# Shaping a nanobody against a YCII-related protein from Trametes

A leucine in one of the target's helices, touched by both a tryptophan and a phenylalanine of the starting binder, marks the site studied here. The target is a YCII-related domain-containing protein from Trametes, and the binder is a nanobody of 125 residues. All structures and effects on binding are a prediction model's estimates, presumably reasonable but not measured.

Target sequence: MSASTPTLNLFHVYAVDKPDSQRTKHAAQHLAQNTPHFQSGVIRLGGALLPADTKSTDPDATTKLNGSFIIVQAESIDVVWGLIKKDVFYTSGEVWDLEKIFVTPVFIPLKEAKFY

Starting nanobody: QVQLQESGGGLVQPGGSLRLSCAASGLLFGWYDFGWFRQAPGKEREFVAMISSPPGRTDYADSVKGRFTISRDNGKNTVYLQMDSLKPEDTAVYYCAAGLVFKPPSRDPSGYDSWGQGTQVTVSS

Predicted complex (target, then binder):
Amino acid sequence: MSASTPTLNLFHVYAVDKPDSQRTKHAAQHLAQNTPHFQSGVIRLGGALLPADTKSTDPDATTKLNGSFIIVQAESIDVVWGLIKKDVFYTSGEVWDLEKIFVTPVFIPLKEAKFY
Amino acid sequence: QVQLQESGGGLVQPGGSLRLSCAASGLLFGWYDFGWFRQAPGKEREFVAMISSPPGRTDYADSVKGRFTISRDNGKNTVYLQMDSLKPEDTAVYYCAAGLVFKPPSRDPSGYDSWGQGTQVTVSS
């Protein structure tokens, strides 16, 4: 039997907060849990959602965060769900609406992007 | 786990310039606002400047406006304080501070969760 280097696929995760989300309460733990994933490259990109009427440049935008998105590089969608289900935003029951978490394979033809 | 390390302090004549650096590690840099504070002997720690998460709004104490410029380099996880037209009154230990973006940007030290050890700036008259 031989081991092979797996082809790593890209997935988009889009997770909407509950209306009464306790995001701020869990944010430090959430960021600490995910820091190694950004460092290892398992999470390629990530951020938070804003309400439709909020611009990312509004001075108070970060007080209005109402969801999360990430791009994950993983062998399969099951690996991605494994990460999601260990996240304090999932396990606390107080941040993400568990009926509004969407994981979709994605094709990203751009090599890199710069913001700011 | 978040670590902040200041550098660039030193001795300078009035009217001179210094650039302080704050290297940040153990964090996702973009989720933090950063501030510079200073403390002279016998005085309370006072606000100098802050820069918010990208796109990077800045705020300055009145005493340093027009002379000091805060900036951040997200690619290097580093915050800078360019200090021009230095005065003896600027003599202090300068501290870098980091706070999660979920609180409003603050001039108050209590708005920041992590602090560096400080770097001495001395402006001889």

Numbering is sequential along each chain and follows no antibody scheme. Residues belong to the nanobody unless assigned to the target. Each variant is made from, and compared with, the best design so far, called the baseline.

## The target's helical face and its flanks

The first variant changes Leu28 to Gly and Trp31 to Leu, both in CDR1. Leu28 rests on target Thr35 and Phe38, and Trp31 on target Leu31, Gly47 and Leu65. In predicted binding, the advantage goes to the baseline by a wide margin. The variant has no reliable placement on the target, plausibly because both changes remove nonpolar surface.

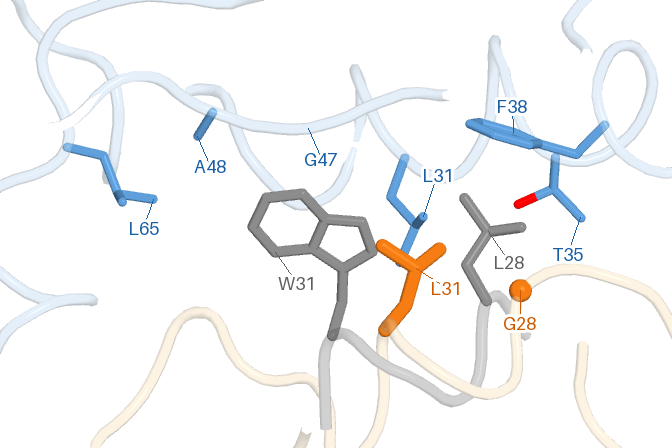
Trp31 to Leu and Leu28 to Gly near target Leu31, Thr35 and Phe38, with old side chains gray, new ones orange and target residues blue. These views use one predicted model apiece and draw its polar contacts as dashes; the text follows the consensus of the predictions, so the two can differ.

The next changes are Leu28 to Tyr, Arg57 to Asp and Phe102 to Trp. In CDR2, Arg57 hydrogen-bonds to the backbone of target Thr57 and touches target Pro59; in CDR3, Phe102 meets target Ala27, Leu31 and Leu65. In simulations, this variant is predicted to bind far less favorably than the baseline. No dependable pose emerges, so crowding by the larger rings and the charge reversal both remain possible causes.

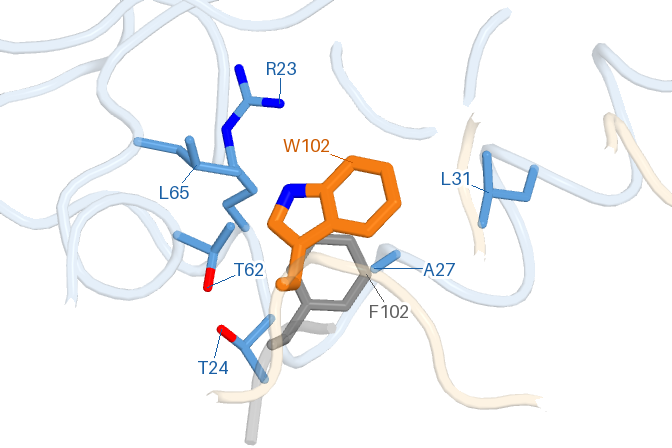
Phe102 to Trp beside target Ala27, Leu31 and Leu65.

Leu28 to Tyr recurs with Pro54 to Gln and Pro55 to Ser, replacing the CDR2 prolines that lie against target Tyr116. The variant shows much poorer predicted binding, and its position is unresolved. Losing the prolines may loosen the loop, although the tyrosine shared with the previous variant is also suspect.

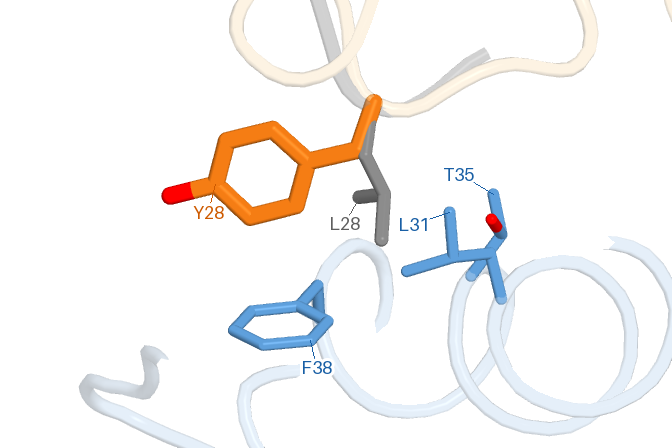
Leu28 to Tyr beside target Leu31, Thr35 and Phe38.

Leu28 to Ile is paired with Leu100 to Met, at a CDR3 position touching target Ala28. The variant is predicted to keep about the same affinity, and the baseline stays. Ile28 retains target Thr35 and Phe38, as suits an isomer of leucine, while Met100 additionally reaches target Leu31 without evident net benefit.

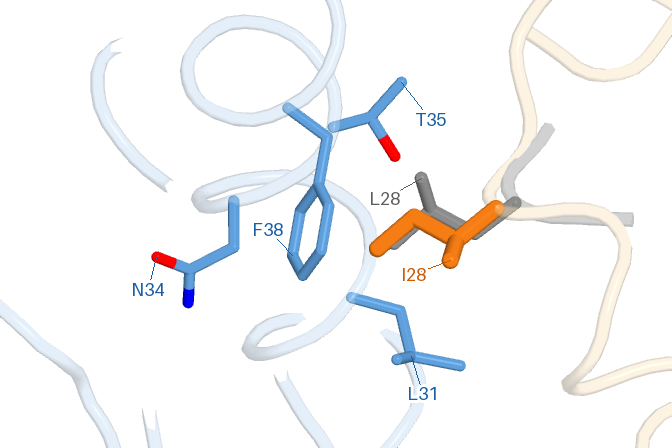
Leu28 to Ile beside target Asn34, Thr35 and Phe38.

## The target's loop around Thr62

Trp31 to His, Pro55 to Phe and Val101 to Ala come together. Val101 leans on target Thr62 and hydrogen-bonds to it through its own backbone. The computed outcome is a large loss, with no trustworthy pose. The smaller, more polar histidine may cover target Leu31 poorly, but its effect cannot be separated from the others.

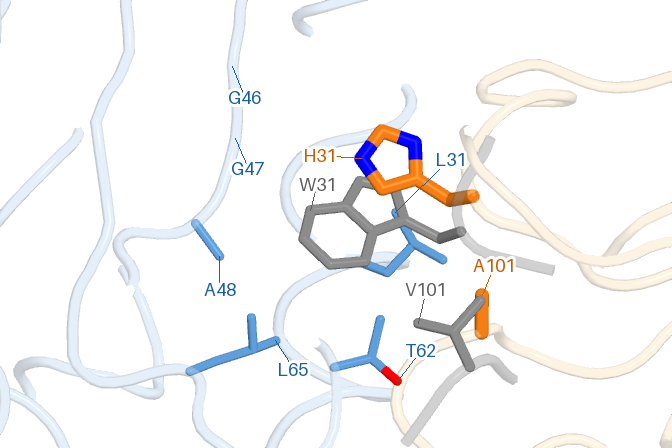
Trp31 to His and Val101 to Ala near target Leu31, Gly47 and Thr62.

Gly26 to Asn alters a residue with no lasting contact, while Val101 to Ile enlarges the partner of target Thr62. Predicted binding is roughly a tie, and neither change is retained. Ile101 preserves valine's contacts, understandably for a similar side chain and a backbone hydrogen bond. Asn26 grazes target Thr35, Trp31 gains target Ala48, and Phe102 loses target Leu31.

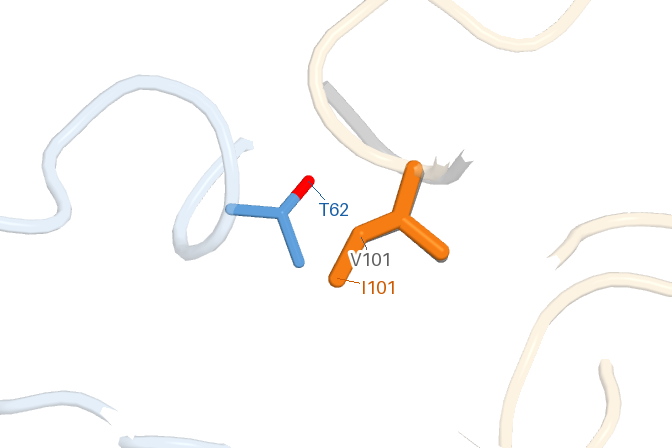
Val101 to Ile beside target Thr62.

Phe102 to Ile replaces the ring lying on target Ala27, Leu31 and Leu65, and Pro104 to Asn replaces a residue without a steady partner. The modelled variant binds more favorably and becomes the baseline. Ile102 keeps target Leu65 and now meets target Arg23 and Thr24, Asn104 touches target Thr63, and Trp31 picks up target Ala48. CDR3 seems to fit better between helix and loop, though either change could be responsible.

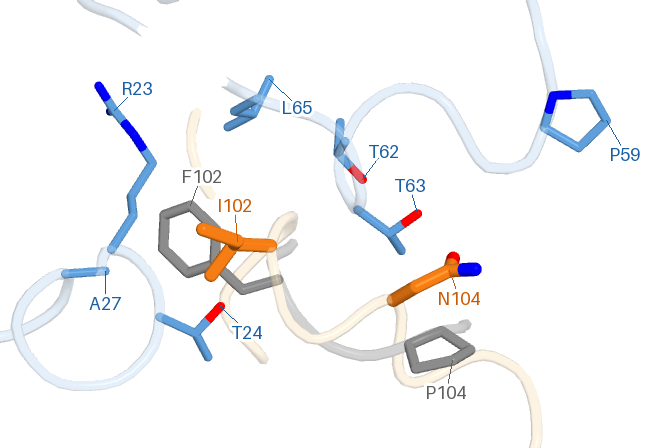
Phe102 to Ile and Pro104 to Asn among target Arg23, Thr24, Thr63 and Leu65.

## The patches around target Leu31 and Leu65

Trp31 to Tyr and Ile102 to Leu follow. In the new baseline, Trp31 spans target Leu31, Gly47 and Ala48, and Ile102 spans target Arg23, Thr24 and Leu65. The variant shows far poorer computed binding and cannot be placed reliably. Both changes preserve chemical class, which suggests that exact shape matters at one position or both.

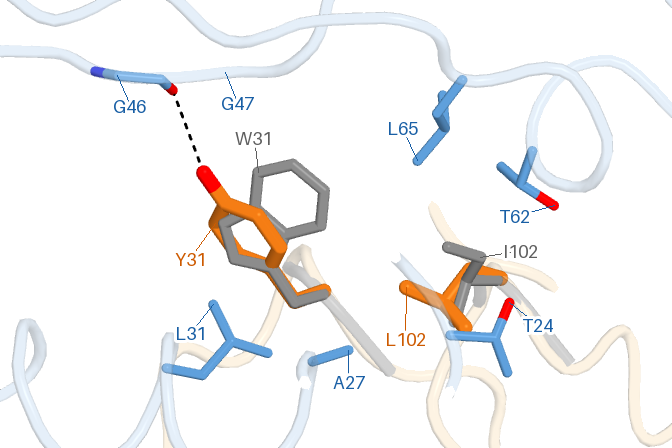
Ile102 to Leu and Trp31 to Tyr near target Thr24, Leu31, Gly47 and Leu65.

At the same contacts, Trp31 to Ile and Ile102 to Tyr exchange the aromatic and aliphatic roles. The nanobody is predicted to lose much of its affinity, and no clear pose is found. Isoleucine probably cannot stretch from helix to strand as the broad indole does, and tyrosine may fit poorly at position 102.

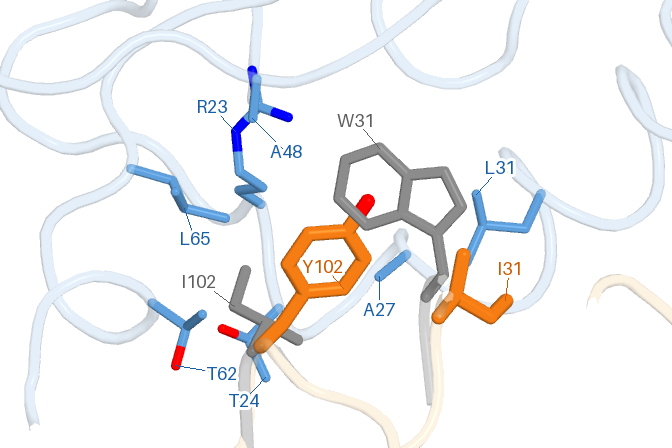
Ile102 to Tyr and Trp31 to Ile near target Arg23, Leu31, Ala48 and Leu65.

Trp31 to Arg and Ile102 to Asn are combined with Arg57 to Ile; the baseline arginine now touches target Pro59 and bonds to its backbone. The predicted result is a heavy loss, without a credible pose. Burying charged or polar groups against the target's leucines would cost them their hydration, a likely contributor.

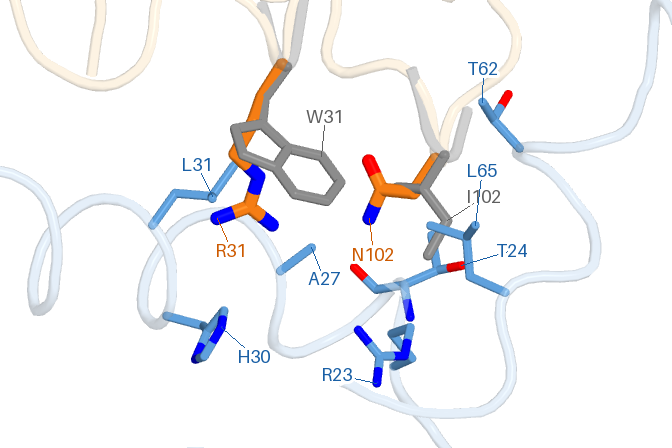
Ile102 to Asn and Trp31 to Arg, laid onto the earlier design's pose, near target Thr24, Leu31 and Leu65.

Trp31 to Ala with Leu100 to Trp moves the tryptophan to a position that contacts target Ala27 and Ala28. The prediction strongly favors the baseline and leaves the variant's placement uncertain. An indole in CDR3 apparently cannot stand in for the one in CDR1, and may itself crowd the helix.

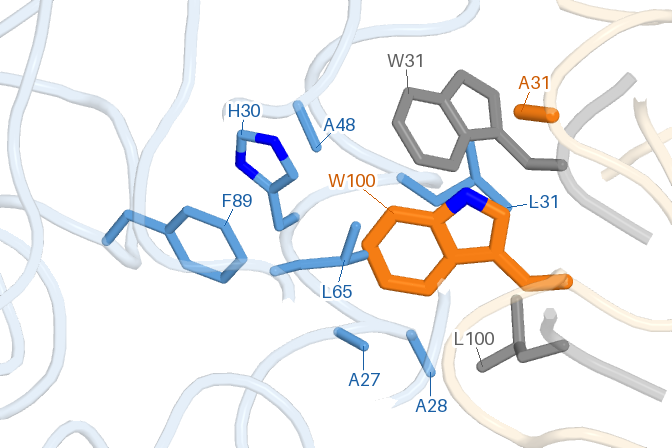
Leu100 to Trp and Trp31 to Ala near target Ala27, Ala28, Leu31 and Ala48.

## The edge at target Tyr116

Pro54 to Leu alters a partner of target Tyr116, while Ile102 to Phe restores the original ring beside target Leu65. The variant is predicted to bind less favorably than the baseline. Leu54 trades target Tyr116 for Pro59, and Phe102 regains target Ala27 and Leu31 but gives up Arg23. Either lost contact could explain the decline.

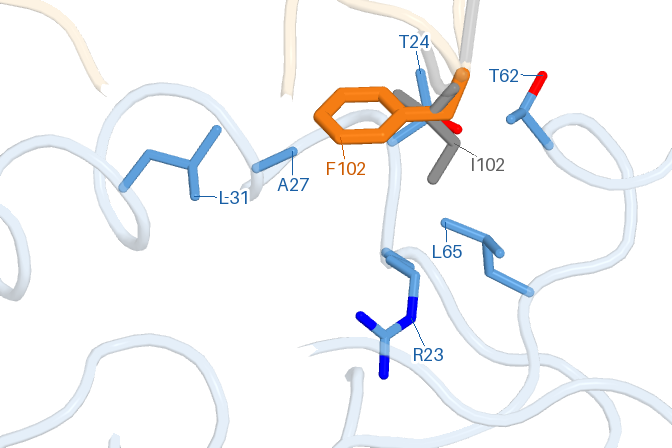
Ile102 to Phe among target Arg23, Thr24, Ala27, Leu31 and Leu65.

Leu28 to Ser and Pro55 to Tyr replace the partner of target Thr35 and Phe38 and a partner of target Tyr116, respectively. The variant shows poorer predicted binding. Tyr55 keeps target Tyr116, adds target Ser56 and Thr57, and hydrogen-bonds to that serine, but Ser28 merely brushes target Thr35. Leaving target Phe38 uncovered may outweigh the new contacts.

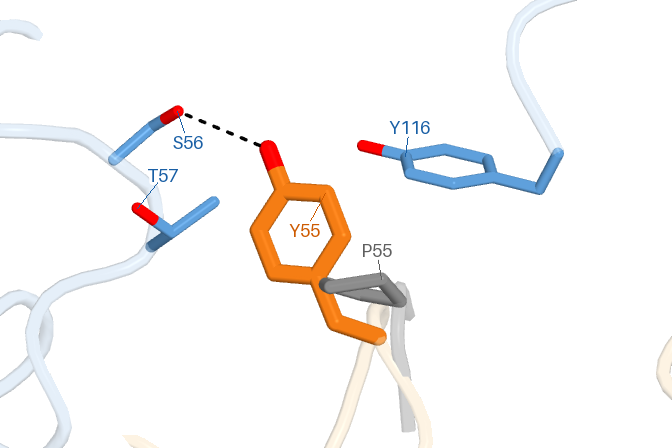
Pro55 to Tyr beside target Ser56, Thr57 and Tyr116.

Pro54 to Tyr, Val101 to Pro and Ile102 to Leu affect contacts with target Tyr116, Thr62 and the patch around Leu65. The variant is expected to lose affinity sharply and has no settled pose. Proline lacks an amide hydrogen and restricts the backbone, so it could disturb the bond to target Thr62, although the other changes may also contribute.

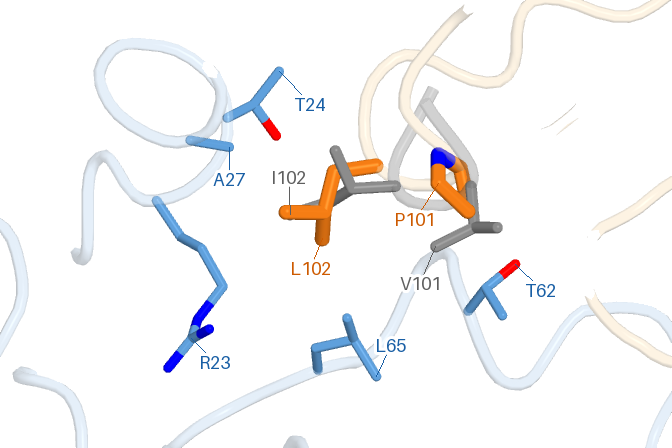
Ile102 to Leu and Val101 to Pro near target Thr24, Thr62 and Leu65.

## Along the target from Arg23 to Gln39

Asp33 to Asn removes a charge that makes no steady target contact, and Leu100 to Met lengthens the residue on target Ala27 and Ala28. The computed outcome is a gain, and both changes enter the baseline. Met100 and Tyr32 now also reach target Leu31, and Asn104 bonds to the backbone of target Pro59. Flexible methionine may follow the helix more closely, but it earlier featured in a tie, so Asn33, still without a contact, or the altered CDR3 may matter too.

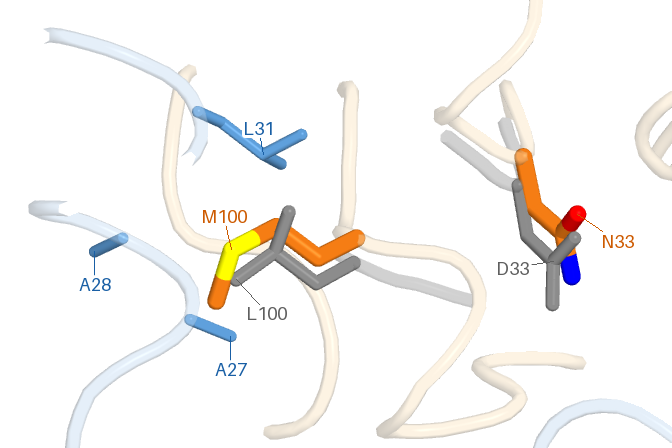
Leu100 to Met and Asp33 to Asn, with target Ala27, Ala28 and Leu31.

The following variant carries Leu27 to Val, Arg57 to Ile and Ile102 to Val. Leu27 and Arg57 only skim target Thr35 and Pro59, respectively, while Ile102 holds target Arg23, Thr24 and Leu65. The predicted advantage lies heavily with the baseline. Val27 reaches target Phe38 and Gln39, Leu28 adds target Leu31, and Ile57 rests on target Pro59, but Val102 touches only target Thr24 and Ala27. Tyr32 and Pro55 lose their contacts, and Asn104 its hydrogen bond. Valine may be too short to link helix and loop, or the changes together may shift the nanobody.

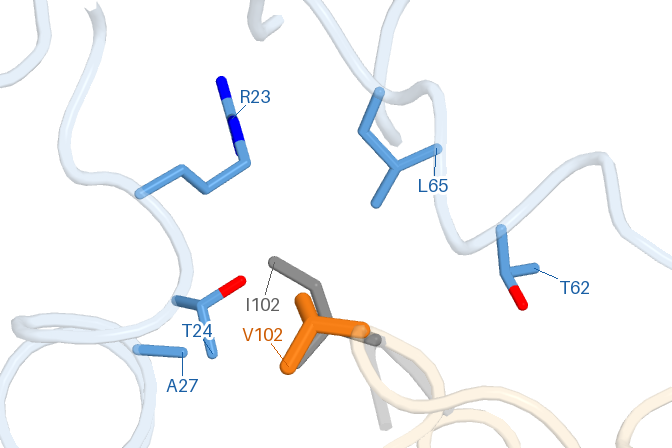
Ile102 to Val among target Arg23, Thr24, Ala27 and Leu65.

Leu28 to Asn and Pro55 to Lys replace residues lying on target Thr35 and Phe38 and on target Tyr116. The variant is expected to bind far less favorably, and its pose is undetermined. Polar replacements presumably suit these aromatic surfaces less well than the original hydrocarbon side chains.

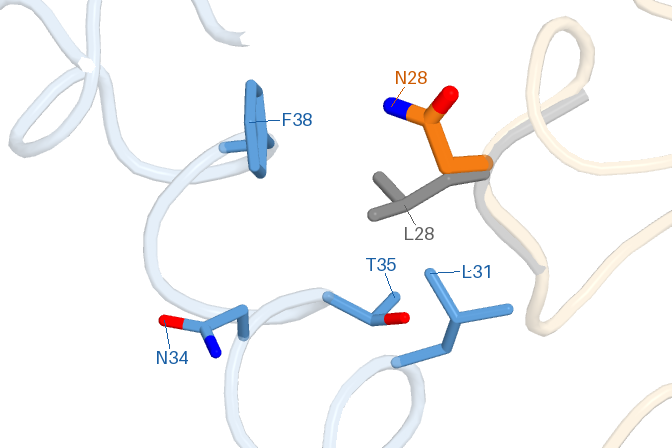
Leu28 to Asn, laid onto the earlier design's pose, beside target Thr35 and Phe38.

Gly26 to Asn, Leu28 to Ile and Asp113 to Glu are then combined. Gly26 now grazes target Thr35, Leu28 covers target Thr35 and Phe38, and Asp113 has no persistent contact. The variant shows better predicted binding, and all three changes are kept. Ile28 adds target Asn34, Asn26 lightly touches target Thr35 and Gln39, and Glu113 finds no partner. Wider coverage of the helix may help, but Asn26 and Ile28 each appeared in earlier ties, so the contacts do not fully explain the gain.

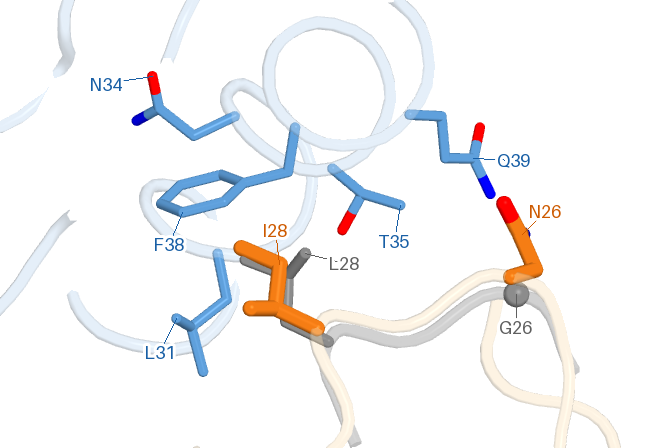
Leu28 to Ile and Gly26 to Asn beside target Asn34, Thr35, Phe38 and Gln39.

## The interface as a whole

This last variant is the best overall, with a confidently modelled interface and far better predicted binding than the start. It carries Gly26 to Asn, Leu28 to Ile, Asp33 to Asn, Leu100 to Met, Phe102 to Ile, Pro104 to Asn and Asp113 to Glu.

Final nanobody: QVQLQESGGGLVQPGGSLRLSCAASNLIFGWYNFGWFRQAPGKEREFVAMISSPPGRTDYADSVKGRFTISRDNGKNTVYLQMDSLKPEDTAVYYCAAGMVIKNPSRDPSGYESWGQGTQVTVSS

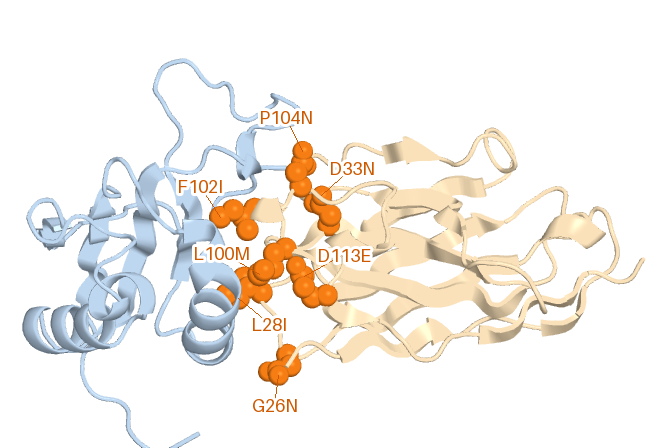
The final complex, with the target pale blue, the nanobody pale orange and side chains that differ from the start as orange spheres.

The predictions favor a mostly nonpolar, closely fitted surface. In CDR1, this means tryptophan at 31 across target Leu31, Gly47 and Ala48, with isoleucine or leucine at 28 against target Thr35 and Phe38. In CDR3, it means methionine or leucine at 100 along the helix, valine or isoleucine at 101 with its backbone bonded to target Thr62, and isoleucine at 102 joining target Arg23 and Thr24 to Leu65. Asparagine at 104 supplies a hydrogen bond to the target's loop, and the prolines at 54 and 55 cover target Tyr116.

The predictions disfavor variants that replace Trp31 or either CDR2 proline, put a small, polar or aromatic residue at 28, or depart from isoleucine at 102, even conservatively. Because every variant combines changes, these preferences are inferred from recurring patterns, and new contacts elsewhere should not be counted on to repay the loss of an established one.